Engineer: The target is RraB, a ribonuclease E inhibitor from Bacillales: MSETIEELRQRESLDLETINALKKEGSNFEKEHYLEHYFFLKTESSIEEIARRLNDMGYDLYEPNLVEEDQQELFMFKVAKKCFIEPDMIFETTKYLTELAIQFGGSASCYDGWETQVIK

The starting binder is an antibody Fv: VH: QVQLVQSGAEVRKPGASVTVSCKTSGYDIEFGELVWVRQAPGQGLEWMGVIRAKSGRKYFAQKFKGRVTLTRDTSTSTVFMELSSLRSDDTAIYYCARDPGGAGGADGDDDDDFWGQGTLVTVSS VL: DIVMTQSPLSLPVTPGEAASISCRSSQSYRFDFFIKAVDWYLQKPGQSPQLLIYLVSNRFTGVPHRFSGSGSGTEFTLKISRVEAEDVGVYYCMQSTRSPTFGQGTKVEIK

This is the structural model for those sequences.
């Protein structure tokens, strides 16, 4: 299964908002940034499937946290990797991570986007 | 430079609610997570919950579920923590803090704040 | 919840001597390839806590090189190679596996 057209447009719009916020704060785009991506998943099985694939791609994989959101327990799973920030590369990355979220988490919303620190 | 400035001390009776604000400046509040930690008199640090500013997604320590509400106002770069149904053992200093991230922030300014100054909340009958 | 147990809880030191603080988690997540989210904080008297070490061993920006962190599995250590008077305060470890939790704190003071 894949993203809908509406989900794709929303994802790329959010990516651009994050990129523009980094520009506004004066981040140095000549340097690699450590991008931290967040998944919210119901089962350890989903974490394992996603983790194995991302480990092979060189992501840093953080131990999952059991959290509560809206009276439902979920695992928060953070993965991270250094990269240069270019819109097309970010779109390709977040597309792939969203596809993993759909395939193994059951919904595009299991991928909750990315964040990074400003680098001057 | 980045600053986190919290609202002033509060005194409440048991059963009431309190709201502590954390105003940020020098960075876009939509970067990263804002964490809430408290410290009872003479005791250690206790993690309460976090709000991810970009998505508004929030999650809490089990001890506080149902009693803590986190909200944000991006137009004022402020996060609010409300604790309800107060008890005397909720007397503590409440801190907001930034999540420094994994390998990020290595070139950060030494003058940047990662923790607020703390807000004393006293609950007494 | 994972319990973080610090040892010792009180650590009087002479300036110039080394200090070592241990932190033991009650359990770990079972996959070896996960990065351990174990951090160390210092709270100096009358101040907010400050981050020293993140992700077991990484020194945070501006933290002196006399501070180092290490560990694996359920055992983690903060070392101060030569204690200075400004290093007094309470040191906390924190883990983020499952619900985040702090250790009880270790009070370091000059004797």
């Amino acid at each position: 299964m894949s993203e809908t057209i509406e989900e794709l447009r929303q994802r790329e719009s959010l990516d651009l908002e994050t990129i523009n916020a980094l520009k506004k704060e004066g981040s140095n785009f000549e340097k690699e940034h450590y991008l931290e991506h967040y998944f919210f998943l119901k089962t350890e099985s989903s974490i394992e499937e996603i983790a194995r694939r991302l480990n092979d791609m060189g992501y840093d994989l953080y131990e999952p946290n059991l959290v509560e959101e809206d009276q439902q327990e979920l695992f928060m799973f953070k993965v991270a990797k250094k990269c240069f920030i270019e819109p097309d590369m970010i779109f390709e990355t977040t597309k792939y991570l969203t596809e993993l979220a759909i395939q193994f988490g059951g919904s595009a919303s299991c991928y909750d986007g990315w964040e990074t620190q400003v680098i001057k | 430079q980045v600053q986190l400035v919290q609202s002033g001390a509060e005194v409440r009776k048991p059963g009431a609610s309190v709201t502590v604000s954390c105003k940020t400046s020098g960075y876009d509040i939509e970067f990263g997570e804002l964490v809430w930690v408290r410290q009872a008199p003479g005791q250690g640090l206790e993690w309460m919950g976090v709000i991810r500013a970009k998505s508004g997604r929030k999650y809490f320590a089990q001890k506080f579920k149902g009693r803590v509400t986190l909200t944000r106002d991006t137009s004022t770069s402020t996060v609010f923590m409300e604790l309800s149904s107060l008890r005397s053992d909720d007397t503590a200093i409440y801190y907001c803090a930034r999540d420094p991230g994994g390998a990020g922030g290595a070139d950060g300014d030494d003058d940047d704040d990662f923790w607020g100054q703390g807000t004393l909340v006293t609950v007494s009958s | 919840d994972i319990v973080m147990t610090q040892s010792p809880l009180s650590l009087p030191v002479t300036p110039g001597e080394a200090a070592s603080i241990s932190c033991r988690s009650s359990q770990s997540y079972r996959f070896d390839f996960f990065i351990k989210a174990v951090d160390w904080y210092l709270q100096k008297p009358g101040q907010s806590p400050q981050l020293l070490i993140y992700l077991v061993s990484n020194r945070f920006t501006g933290v002196p090189h006399r501070f180092s962190g290490s560990g694996s599995g359920t055992e983690f250590t903060l070392k101060i190679s030569r204690v200075e008077a400004e290093d007094v305060g309470v040191y906390y470890c924190m883990q983020s596996t499952r619900s985040p939790t702090f250790g009880q704190g270790t009070k370091v003071e000059i004797k």

What does the site look like?

Analyst: It is an acid-rich surface of strands, loops and neighbouring helices, with hydrophobic side chains among the charges. All structures and outcomes here are computed, not measured. Numbering runs sequentially along each chain. Binder residues carry VH or VL, and all others are the target's.

Engineer: The first round pairs VL Y29F and K36T. VL Tyr29 rests against Glu44, Glu63 and Pro64, and VL Lys36 forms a salt bridge with Glu63. Should I worry about binding?

Analyst: Yes, it is predicted to worsen, so the starting design remains the current lead. The variant has no reliable pose, leaving its contacts unknown. Removing a positive charge beside Glu63 could be costly, but either swap may be responsible.

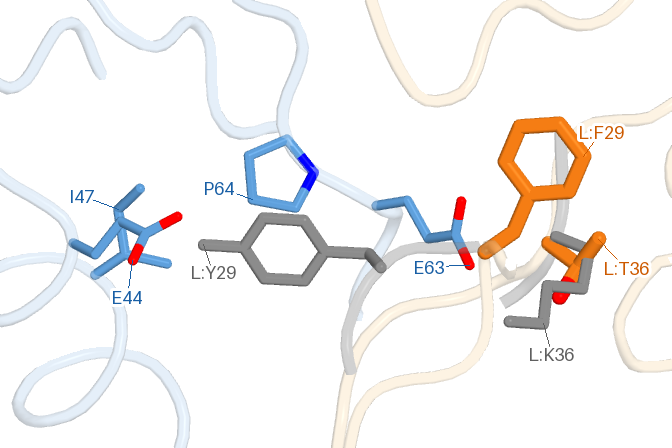
VL Y29F and K36T overlaid on the earlier pose near Glu44, Glu63 and Pro64, with old side chains gray, new ones orange and target residues blue. Each close-up shows one of several predicted models, with close polar atoms joined by dashes; the text follows the consensus of the predictions, so the two can differ.

Engineer: Next come VH P100I and A103Q. The proline's backbone hydrogen-bonds to Gln117, and the alanine grazes Tyr34. Keep, cut or indifferent?

Analyst: Indifferent: predicted binding is flat, and neither is kept. VH Ile100 has no consistent contact, while VH Gln103 lies against Lys78. The loss and gain may cancel.

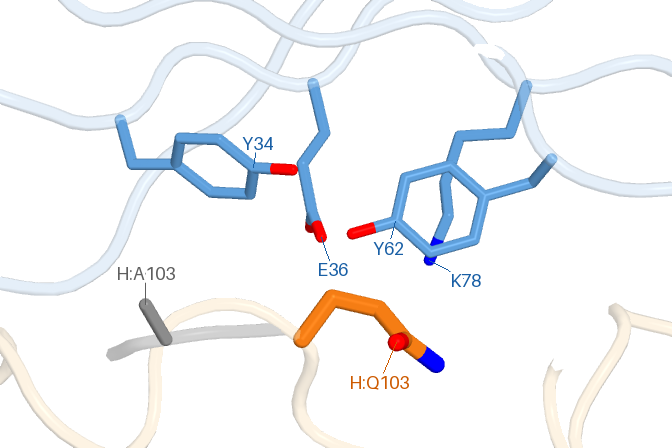
VH A103Q with Tyr34, Glu36, Tyr62 and Lys78.

Engineer: VL Phe33 sits against Leu61. Does VL F33L make a weaker or stronger partner?

Analyst: Neither, in the prediction, so the current lead stays. The leucine meets Leu61 and Asn55, and VL Phe34 picks up Ile47. An aromatic ring seems unnecessary here.

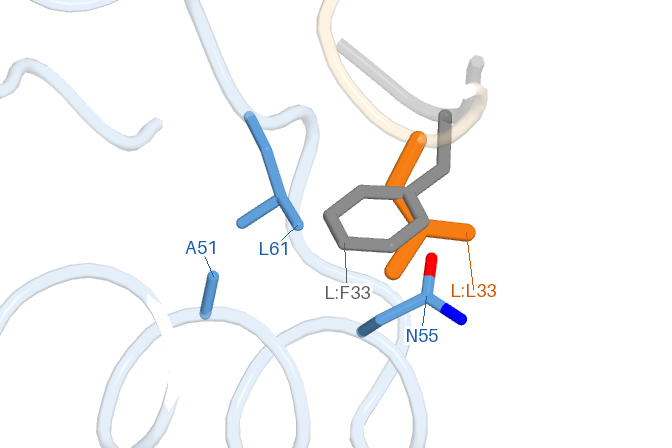
VL F33L with Ala51, Asn55 and Leu61.

Engineer: VH Gly101 only brushes Glu36 and Gln117. Does VH G101P hurt or help?

Analyst: It helps predicted binding and joins the current lead. The proline makes no lasting contact itself, but the backbone of VH Ala103 gains a hydrogen bond to Tyr62. Proline restricts backbone motion, so it may hold CDR-H3 in a useful shape.

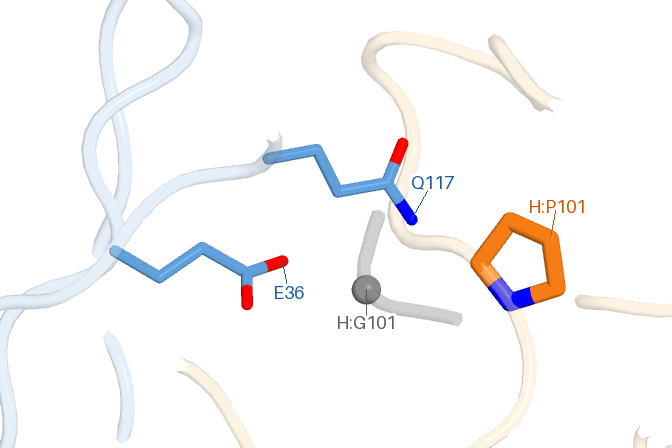
VH G101P with Glu36 and Gln117.

Engineer: Imagine adding VH A103S and VL F31G. The alanine has that bond to Tyr62, and the phenylalanine lies against Glu48 and Arg52. How would affinity compare?

Analyst: It is expected to be lower, so both are dropped. VH Ser103 hydrogen-bonds to Tyr34 and Asp60 instead, while VL Gly31 loses touch with the target. Removing the ring may uncover the helix and loosen CDR-L1, though the swaps aren't separated.

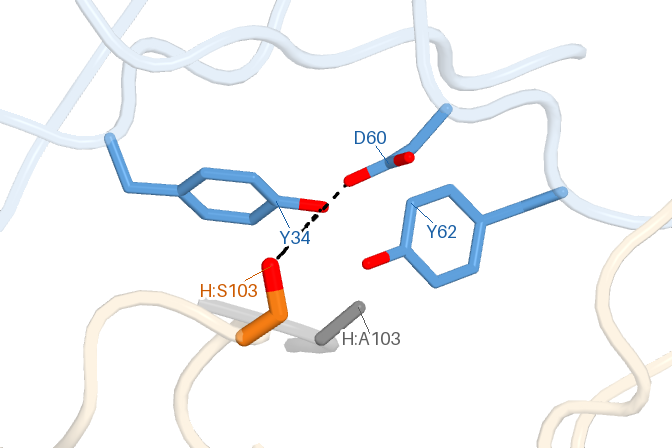
VH A103S with Tyr34, Asp60 and Tyr62.

Engineer: VH Arg57 contacts Phe40 and forms salt bridges with Glu69 and Asp112. Could VH R57I wreck binding?

Analyst: The prediction leaves binding about the same, and the swap isn't kept. Isoleucine retains Phe40, but the salt bridges go, as do hydrogen bonds from VH Arg52 and VH Ser55 to Asp112. The contacts don't explain why this costs so little.

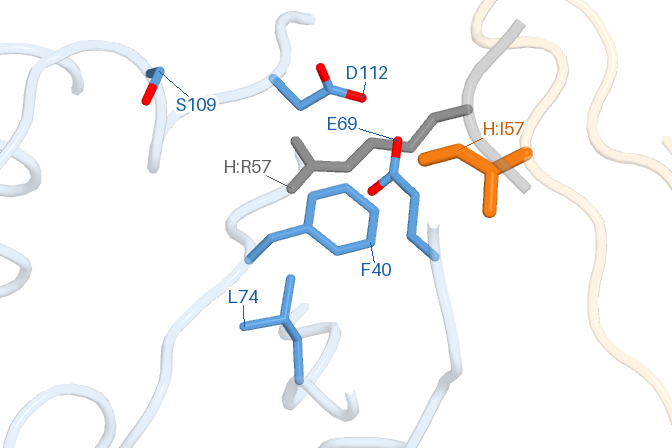
VH R57I with Phe40, Glu69 and Asp112.

Engineer: VH Lys54 hydrogen-bonds to Thr18, and VL Phe34 nestles among Ala51, Leu61, Tyr62, Glu63, Pro64 and Phe77. What's your call on VH K54Q with VL F34Y?

Analyst: Keep both; predicted binding improves greatly. VH Gln54 preserves the Thr18 bond, and VL Tyr34 retains those neighbours except Tyr62. Elsewhere, VL Tyr29 gains a hydrogen bond to the Pro64 backbone, VL Pro100 meets Asn65, and VH Gln62 meets Glu73, while VH Lys65 stops resting on Glu68. These conservative swaps may let the whole Fv settle better, but neither can take sole credit.

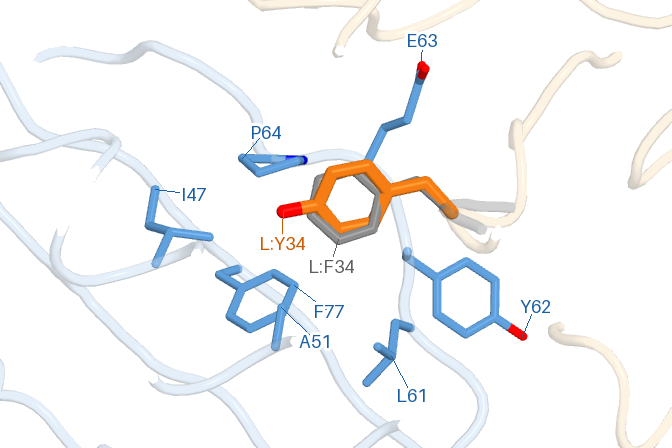
VL F34Y with Ala51, Leu61, Tyr62, Glu63, Pro64 and Phe77.

Engineer: Now VL Y29F comes with VL F33V. The tyrosine has its packing and that Pro64 bond, and the phenylalanine covers Ala51, Asn55 and Leu61. Weaker or stronger?

Analyst: Much weaker, as modelled, so both are dropped. VL Phe29 merely grazes Glu63, and VL Val33 scarcely reaches Asn55 and Leu61. Phenylalanine lacks the hydroxyl that probably bonds to Pro64, and valine may be too short where leucine sufficed. Both rounds containing VL Y29F fare worse, but neither isolates it.

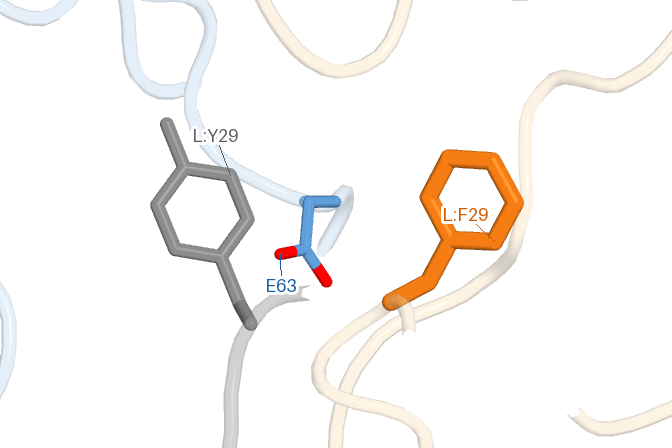
VL Y29F with Glu63.

Engineer: VH Arg52 lies on Tyr38, forms salt bridges with Asp112 and Glu115, and hydrogen-bonds to the Asp112 backbone. VH Tyr59 contacts Phe40, Val67 and Met76. Do VH R52Y and Y59I hurt or help?

Analyst: They hurt predicted binding badly and are discarded. VH Tyr52 keeps only Tyr38, VH Ile59 keeps only Val67, and VH Glu33 loses its hydrogen bond to Tyr38. Charge pairing and hydrophobic coverage shrink together, so both may contribute.

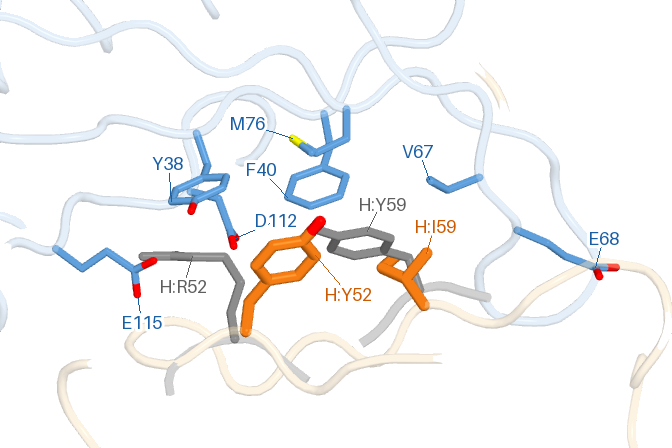
VH R52Y and Y59I with Tyr38, Phe40, Val67, Met76, Asp112 and Glu115.

Engineer: Picture the current lead with VL S96A and P100G. The serine's backbone hydrogen-bonds to Asn65, and the proline leans on that same residue. Where would affinity land?

Analyst: Roughly unchanged in the prediction, so neither is adopted. VL Ala96 rests against Asn65, while VL Gly100 has no regular contact. VL Gln95 replaces VL Thr97 in bonding to Glu63, and VL Thr97 pairs with the Leu66 backbone. CDR-L3 seems able to rearrange and compensate.

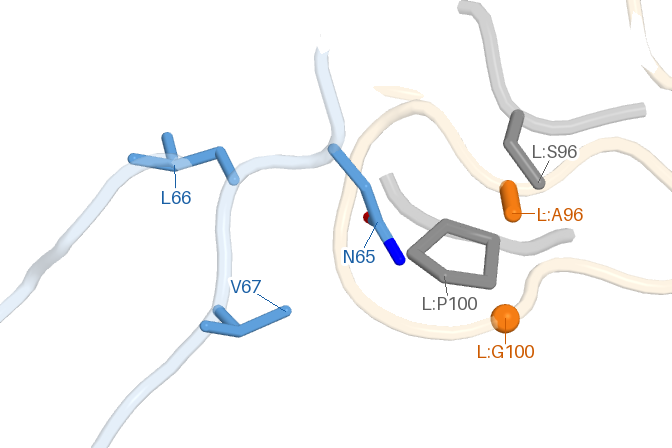
VL S96A and P100G with Asn65, Leu66 and Val67.

Engineer: VH R52H alone replaces the arginine that engages Tyr38, Asp112 and Glu115. Should that concern me?

Analyst: Yes, binding is predicted to worsen sharply, so the arginine stays. Histidine holds no stable contact, and VH Phe31 also loses Leu22 and Glu25. This round isolates the position. Arginine's reach and positive charge probably matter, since neither tyrosine nor the mostly neutral histidine reproduces its salt bridges.

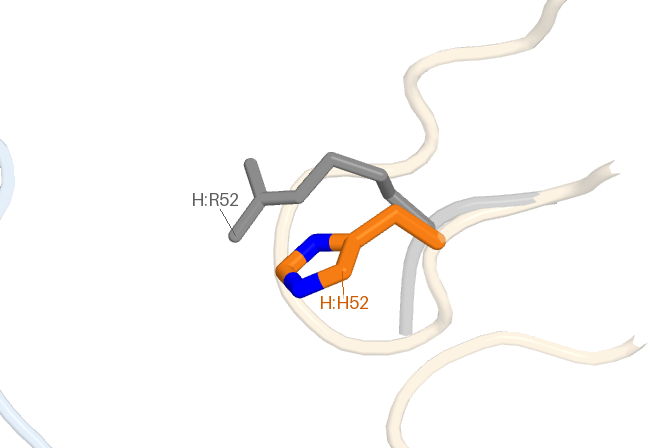
VH R52H, with no target residue close enough to be drawn.

Engineer: VL Phe31 lies against Glu48 and Arg52. VL Arg98 has a salt bridge with Glu44 and backbone bonds to Pro64 and Leu66. Keep or cut VL F31Y with R98K?

Analyst: Cut; modelled binding worsens. VL Tyr31 touches and hydrogen-bonds to Glu48 but no longer rests on Arg52, while VL Lys98 preserves the arginine's interactions. VL Tyr29 loses its Pro64 bond and VL Pro100 loses Asn65. Those losses might matter, but the contacts offer no clear explanation.

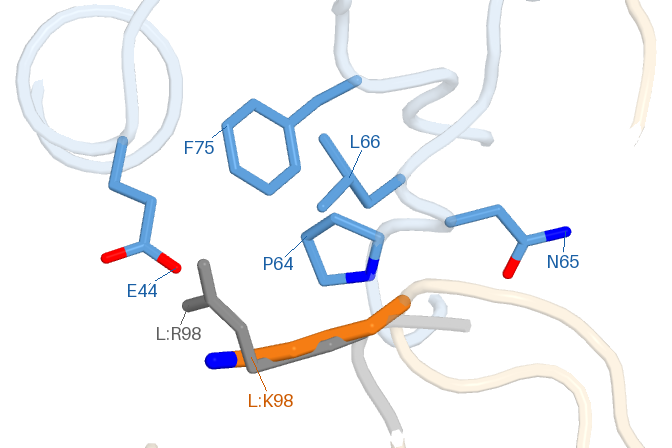
VL R98K with Glu44, Pro64 and Leu66.

Engineer: Take VH A103S with VL K36P. The alanine's backbone bonds to Tyr62, and the lysine pairs with Glu63. Is that a weaker or stronger partner?

Analyst: Far weaker, by prediction, and neither is kept. VH Ser103 just skims Tyr34 and Tyr62, VL Pro36 hardly reaches Glu63, and VL Tyr29 loses Pro64. Proline removes the charge and may distort CDR-L1. Both replacements of VL Lys36 accompany setbacks, but so does VH A103S each time, so the blame is unresolved.

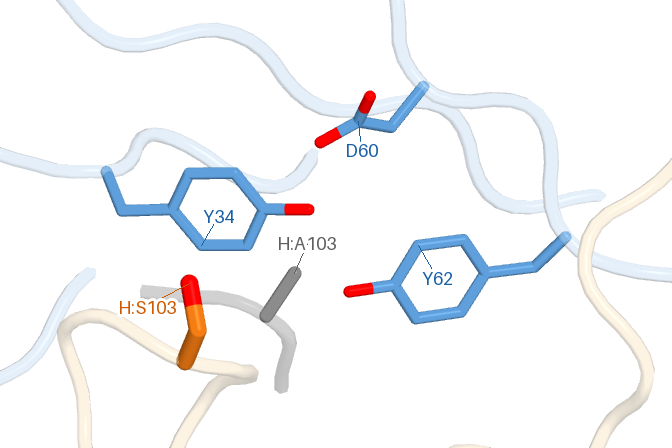
VH A103S with Tyr34, Asp60 and Tyr62.

Engineer: VH Asp28 sits near the similarly charged Glu25, and VH Ala106 has no consistent contact. Do VH D28S and A106L hurt or help?

Analyst: They help predicted binding, and both are carried forward. VH Ser28 rests against Glu25, and the backbone of VH Leu106 hydrogen-bonds to Gln117. Relieved charge repulsion and a better-seated CDR-H3 are both plausible reasons, and this round can't separate them.

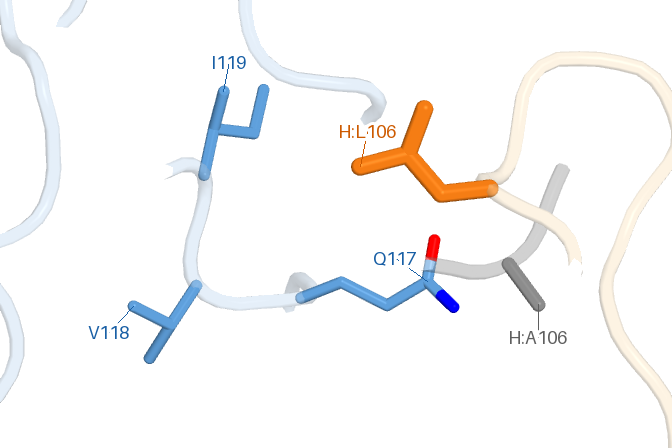
VH A106L with Gln117, Val118 and Ile119.

Engineer: Which design comes out best?

Analyst: The one with VH D28S, K54Q, G101P and A106L plus VL F34Y. It is predicted to bind far better than the start, with a confidently modelled interface: VH: QVQLVQSGAEVRKPGASVTVSCKTSGYSIEFGELVWVRQAPGQGLEWMGVIRAQSGRKYFAQKFKGRVTLTRDTSTSTVFMELSSLRSDDTAIYYCARDPPGAGGLDGDDDDDFWGQGTLVTVSS VL: DIVMTQSPLSLPVTPGEAASISCRSSQSYRFDFYIKAVDWYLQKPGQSPQLLIYLVSNRFTGVPHRFSGSGSGTEFTLKISRVEAEDVGVYYCMQSTRSPTFGQGTKVEIK

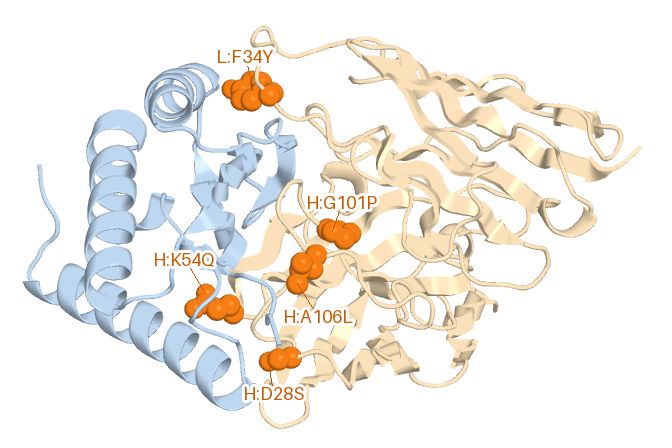
The final complex, with the target pale blue, the binder pale orange and side chains that differ from the start as orange spheres.

Engineer: So what does this target want from a binder?

Analyst: The predictions most clearly favor arginine at VH 52, reaching Asp112 and Glu115, and proline over glycine at VH 101. Not every salt bridge is essential, as the tolerated isoleucine at VH 57 suggests.

Paired swaps give less certain support to tyrosine at VH 59 over the Phe40, Val67 and Met76 patch, and to lysine at VL 36 beside Glu63. They also favor tyrosines at VL 29 and 34 around Pro64, phenylalanine at VL 31 against the helix, glutamine at VH 54 and leucine at VH 106. VL 33 accepts phenylalanine or leucine against Leu61.

The predictions argue against removing the charge at VH 52 and, more tentatively, against an acid at VH 28 facing Glu25, serine at VH 103, or very small side chains at VL 31 and 33.